# Editing a minibinder against the UmuC domain of DNA polymerase IV

The target is the UmuC domain of DNA polymerase IV from *Methanoculleus marisnigri*.

Target sequence: VLHVDMDSFFASIEVRRDPSLAGRPVIVGADPKGGAGRGVVSTCSYEARRYGVHSGMPISRAFDLCPHGVYLPVDRPFYASVSVEIMALLSRHAGRIEQVSIDEAYLDVSDAGSFPAAGALAAAIKREVREETGLTCSVGVAPGKAVAKIASDFQKPDGLTIVRPDEVAGFLASLPVGRIPGIG

Starting binder: SRRFLRDSKREAEKLRKALKKYPDEEFKKKLKEFEKKIKKFEKNPTKKLEEEVLEALFKANAELLFLQQ

In silico complex, binder last:
């Protein structure tokens, strides 16, 4: 199983659309209204994260932390169209695809026949996504969905993490407790 | 194939249930297009129509995922 997770999806789409935003803090979400806005940050660039901004944060707090950032509304039709392009691309590499959010999916790549082949396919997918869309993704390769999702989150951005069946226990044991699903 | 058709029909059923919770016109439009593509694929199961079914699914999913935020 592969888990493919796009890196800072909305913010990276906006930077692709307007290259003058490269290197700047980009915050996509609710209108900050000069600090009085309601709503939340949807995604933000890594530059914005340096100010303490993160997804889900109240937009007014993001504005307090990063008042000179570039604040953009969520362009749902455009981001939806990019999501469709990416999902179509991913679907060509797998027997099955299961989309779980606007920017992430599980791929059943059992037809690859081995973990080295699945790893090579993951690397090829990452290259194709970058070449065709200009965007990057982080990928986890694992025997099951839960470990694959943890693995894709292990190296971000632009990461690739492969967890073979005999490595699953060691991989999970190496993680902070809060990162393991179902263990409190 | 038969598995693809079965899985596509299951996805359409899931999306129909979600439409009851999120009765949005654009989502409804995309779901109808997805269901139409499934019927076309059932009559003539080609690789091209398989890709069109998936694309229609992804369009309907995108509408729903934004509504759930």
């Amino acid at each position: 199983v592969l888990h493919v997770d796009m890196d800072s999806f909305f913010a990276s789409i906006e930077v692709r659309r307007d290259p003058s935003l490269a290197g700047r803090p980009v915050i996509v979400g609710a209108d900050p209204k000069g600090g009085a806005g309601r709503g939340v940050v949807s995604t933000c660039s890594y530059e914005a994260r340096r100010y303490g901004v993160h997804s889900g944060m109240p937009i007014s707090r993001a504005f307090d932390l990063c008042p000179h950032g570039v604040y953009l509304p969520v362009d749902r039709p455009f981001y939806a169209s990019v999501s469709v392009e990416i999902m179509a691309l991913l679907s060509r590499h797998a027997g099955r695809i299961e989309q779980v959010s606007i920017d992430e999916a599980y791929l059943d790549v059992s037809d690859a026949g081995s973990f080295p082949a699945a790893g090579a396919l993951a690397a090829a997918i990452k290259r194709e996504v970058r070449e065709e869309t200009g965007l990057t993704c982080s990928v986890g390769v694992a025997p099951g969905k839960a470990v694959a999702k943890i693995a894709s989150d292990f190296q971000k951005p632009d990461g690739l993490t492969i967890v073979r069946p005999d490595e699953v226990a060691g991989f999970l044991a190496s993680l902070p407790v809060g990162r393991i699903p179902g263990i409190g | 194939s038969r598995r693809f058709l079965r899985d596509s029909k299951r996805e359409a059923e899931k999306l129909r249930k979600a439409l009851k919770k999120y009765p949005d016109e654009e989502f409804k439009k995309k779901l109808k297009e997805f269901e139409k593509k499934i019927k076309k694929f059932e009559k003539n199961p080609t690789k091209k129509l398989e890709e069109e079914v998936l694309e229609a699914l992804f369009k309907a999913n995108a509408e729903l995922l934004f509504l759930q935020q």

Every structure and outcome here is a computed prediction, not a measurement.

## Round 1: D7S and F58L

D7S with F58L sends predicted binding sharply downward. In the starting binder, D7 on helix 1 forms a salt bridge with target R96, while F58 on helix 3 nestles against target V84, M87, A88, S91 and I97. The variant cannot be placed reliably on the target. Serine drops the charge and leucine offers less hydrophobic surface, so either could be responsible. The starting binder remains the current lead.

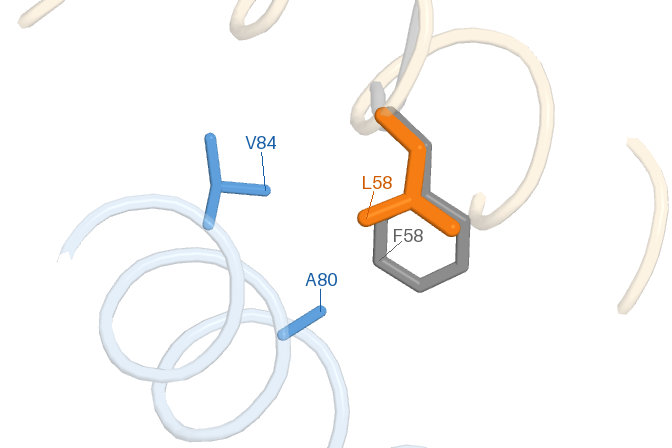
F58L near target A80 and V84, with the old binder overlaid on the new pose (old side chain gray, new one orange, target residues blue). In every panel, a dashed line is a polar contact in that particular model; a bond that most other predictions lack is treated as absent in the text.

## Round 2: N61T and F66D

The N61T/F66D variant is predicted to associate far less readily than the current lead. On binder helix 3, N61 hydrogen-bonds to target Q99, and F66 lies against target F10, R76, A80 and I102. No dependable binding mode emerges after the edits. Burying aspartate in that largely nonpolar patch is probably costly, and threonine may not reach Q99. Neither is kept.

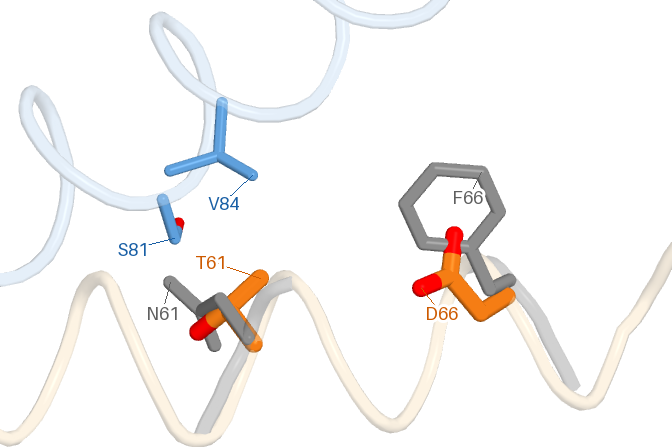
F66D and N61T near target S81 and V84, with the old binder overlaid on the new pose.

## Round 3: E51Q and E55R

After E51Q and E55R, the predicted affinity is higher. On binder helix 3, position 51 makes no lasting contact before or after. E55 only grazes target V84, whereas R55 rests against target A88, although it also approaches the positive target R92. The longer side chain may add useful packing, but the edits are not tested separately. Both go into the current lead.

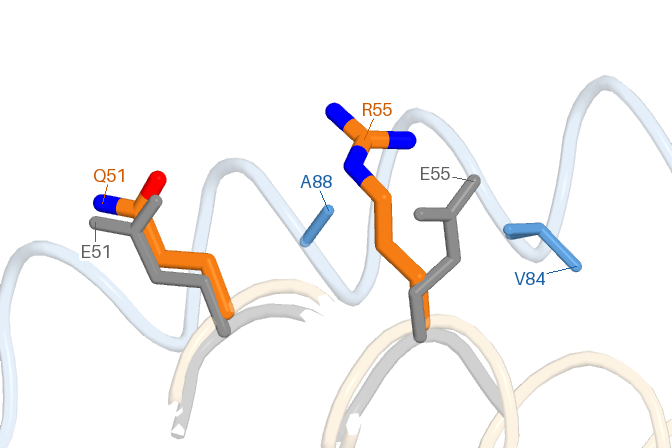
E55R and E51Q with target V84 and A88.

## Round 4: D7E and F66L

With D7E and F66L, the direction of predicted binding is downward. Binder E7 preserves the salt bridge to target R96. L66 still meets target R76, A80 and I102 and adds a backbone hydrogen bond with R76, but no longer reaches target F10. Binder R55 also leaves target A88. Thinner packing is a plausible cause, though D7E may contribute. Both edits are dropped.

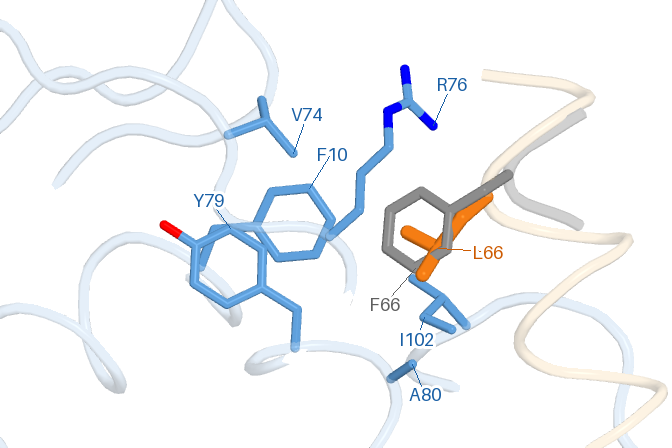
F66L among target F10, V74, R76, Y79, A80 and I102.

## Round 5: A62F

The A62F variant is expected to bind far less readily than the current lead. A62, on binder helix 3, sits directly against target A80, and with phenylalanine there the complex has no trustworthy arrangement. The likely reason is that the helices approach too closely to admit a ring. Alanine stays.

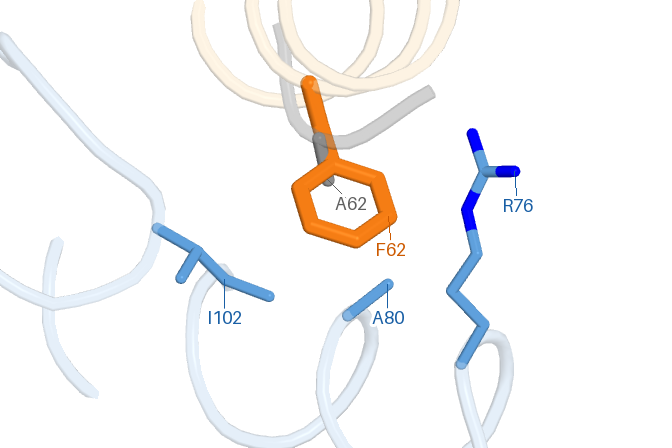
A62F beside target R76, A80 and I102.

## Round 6: E50R

After E50R, the modelled affinity is slightly higher. E50, on binder helix 3, has no consistent partner on the target, while R50 hydrogen-bonds to the backbone of target G95. Arginine is long and can donate to a backbone carbonyl, which may explain the small gain. E50R joins the current lead.

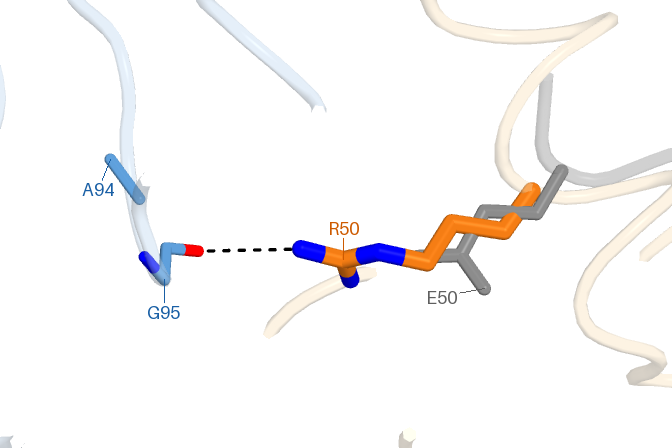
E50R beside target A94 and G95.

## Round 7: F58D and F66I

F58D plus F66I takes predicted binding steeply downward. Binder F58 covers the patch around target M87 and I97, and F66 covers the one around target F10 and I102, now including Y79. The variant's placement is too uncertain to read contacts from. A charge at the first patch and a smaller, branched side chain at the second could both hurt. The current lead stands.

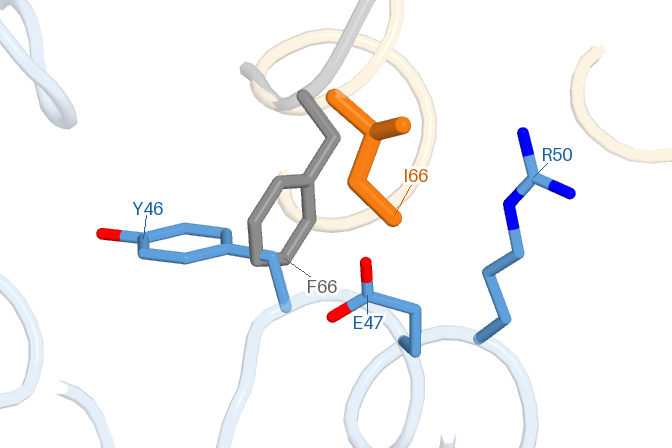
F66I near target Y46, E47 and R50, with the old binder overlaid on the new pose.

## Round 8: F58T and F66D

Carrying F58T and F66D, the binder is predicted to associate much less readily than the current lead. Both rings are again removed from their hydrophobic patches, and no convincing complex results. Threonine is probably too small to span target V84 and I97, and aspartate is a poor match for target F10 and I102. Neither edit carries forward.

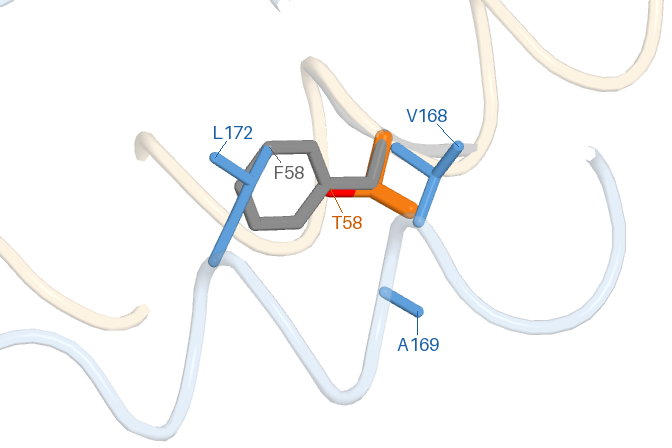
F58T near target V168, A169 and L172, with the old binder overlaid on the new pose.

## Round 9: K30L and F66L

After K30L and F66L, the computed affinity is much lower. Position 30, on binder helix 2, has no stable target contact in either form. L66 touches target R76, P77 and A80 but gives up F10, Y79 and I102.

Nearby, binder N61 loses its hydrogen bond to target Q99, and L65 leaves target S101. Further off, binder R3 leans on target R96, binder R10 nears that same positive charge, and binder R50 bonds to the backbone of target A94. The shared F66L is a suspect here and in round 4, but is isolated in neither. The pair is discarded.

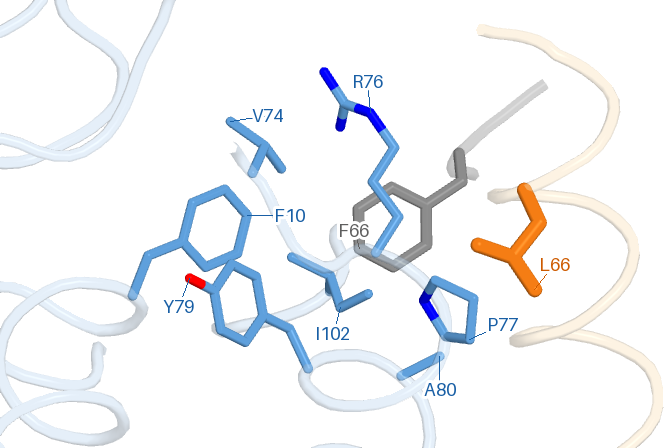
F66L among target F10, V74, R76, P77, Y79, A80 and I102.

## Round 10: L19Q and L65F

L19Q with L65F moves predicted binding upward. Position 19, on binder helix 1, does not steadily engage the target as either residue. On helix 3, L65 lies against target Q99 and S101, whereas F65 meets target I102. A ring against that hydrophobic loop residue seems the likelier explanation, though an indirect effect of L19Q is possible. Both enter the current lead.

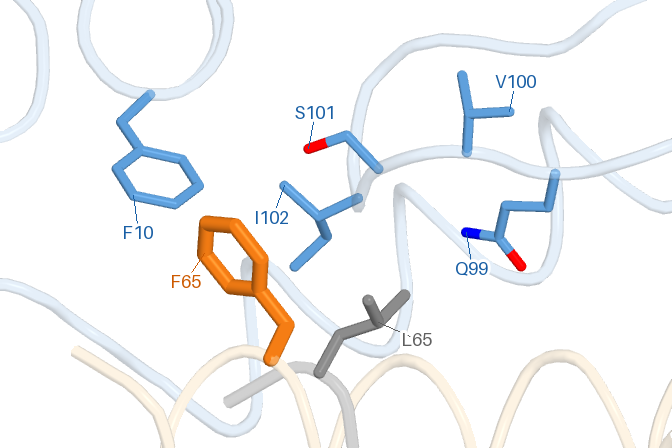
L65F with target F10, Q99, V100, S101 and I102.

## Round 11: K30E

The K30E variant is predicted to associate about as readily as the current lead. Neither side chain holds a target contact from helix 2, which probably explains why reversing the charge matters little. Binder F66 loses touch with target Y79 at no evident cost. K30 is retained.

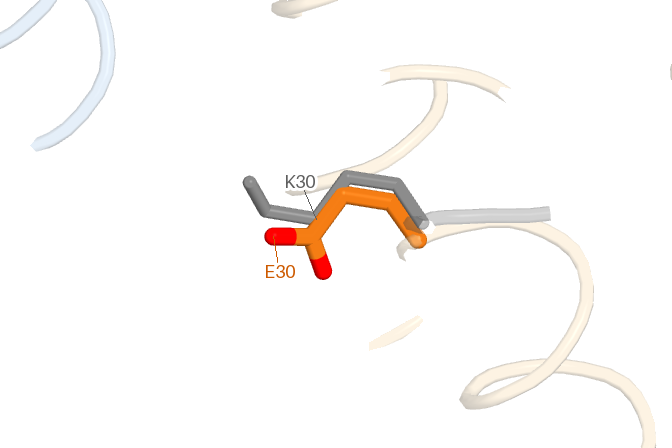
K30E, with no target residue near enough to draw.

## Round 12: N61S and F66T

After N61S and F66T, the expected affinity is far lower. In the current lead, N61 bonds to target Q99, and F66 is surrounded by target F10, V74, R76, Y79, A80 and I102. The variant finds no well-defined position. Serine may fall short of Q99, and threonine probably leaves much of the ring's space empty. Both edits are set aside.

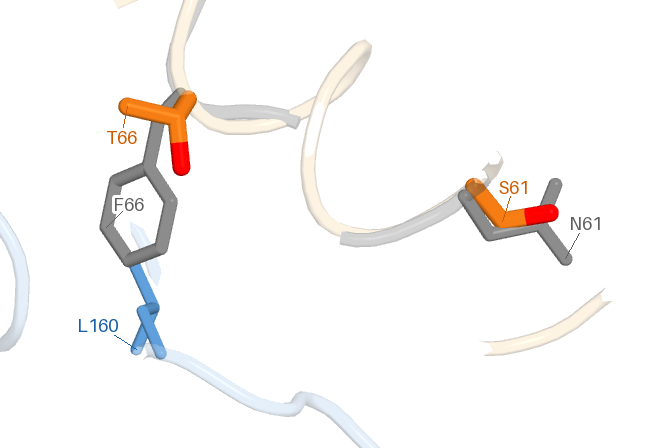
F66T and N61S near target L160, with the old binder overlaid on the new pose.

## Round 13: Q51R and F58W

Q51R and F58W together leave predicted binding about level. Binder Q51 by now hydrogen-bonds to target S91, a contact R51 lacks. W58 keeps the partners of F58 and adds target Q99, while binder F65 gains target F10. Against that, binder D7, R55 and K59 lose their contacts with target R96, A88 and V84, respectively. The patch appears to accept a larger aromatic, though gains and losses may be cancelling. The current lead is unchanged.

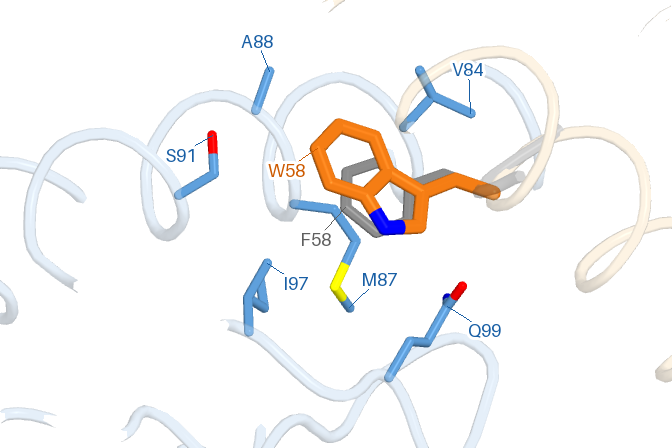
F58W against target V84, M87, A88, S91, I97 and Q99.

## Round 14: D7Q and R50L

The D7Q/R50L variant is modelled as binding less readily than the current lead. Binder Q7 merely brushes target R96 where D7 forms a salt bridge, and L50 cannot make the side-chain hydrogen bond to target G95. Binder Q51 and F66 also lose target S91 and V74, respectively.

Binder F65 gains target Q99, V100 and S101, and binder R3 escapes the like charge of target R96, but these changes apparently do not repay the lost polar contacts. Neither edit is kept.

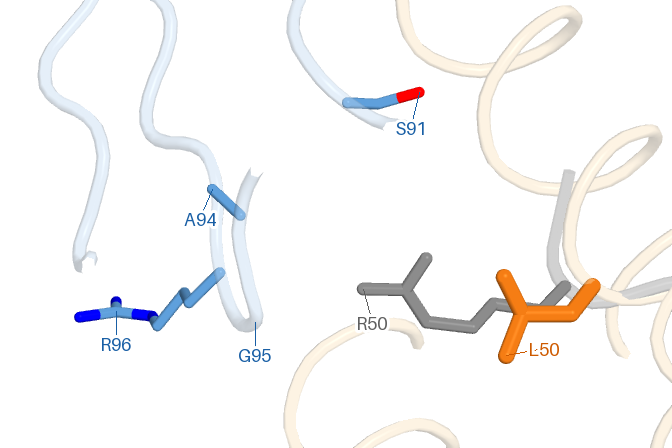
R50L near target S91, A94, G95 and R96.

## The best design and what the target wants

The top-ranked variant carries L19Q, E50R, E51Q, E55R and L65F. It has a confidently modelled interface and is predicted to bind far better than the starting binder.

Its sequence: SRRFLRDSKREAEKLRKAQKKYPDEEFKKKLKEFEKKIKKFEKNPTKKLRQEVLRALFKANAELFFLQQ

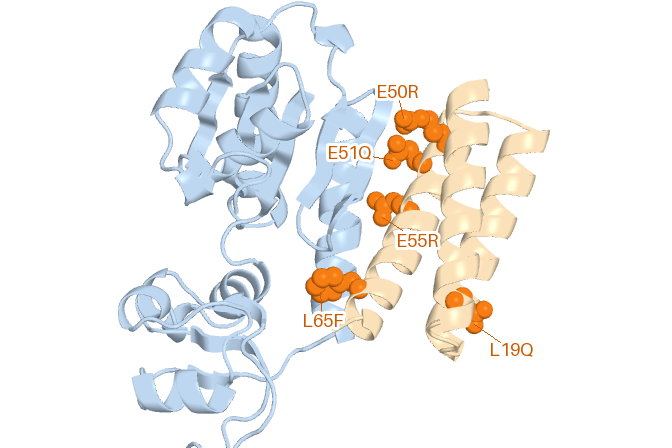
The whole final complex, with the target pale blue, the binder pale orange and side chains that differ from the start as orange spheres.

The predictions favor aromatic side chains along binder helix 3. Position 58 suits phenylalanine against target V84, M87, A88 and I97, with tryptophan tolerated alongside Q51R. Position 66 suits phenylalanine against target F10, Y79, A80 and I102. F65 also meets target I102, though its apparent benefit comes paired with L19Q. Among these rings, position 62 is best kept small, opposite target A80.

Around that core, the predictions favor polar side chains with specific partners: an acid at binder position 7 for target R96, arginine at 50 for the target G95 backbone, and asparagine at 61 for target Q99. In the final model, binder Q51 also bonds to target S91, and R55 forms a salt bridge with target E85. Of these polar residues, only R50 is tested alone, and its gain is slight.

The things to avoid are a bulky ring at 62, removing the polar contacts at 7 and 50 together, and smaller or charged residues at 58 or 66. Those last substitutions always come in double edits, but every variant lacking an aromatic at either position is predicted to bind more weakly.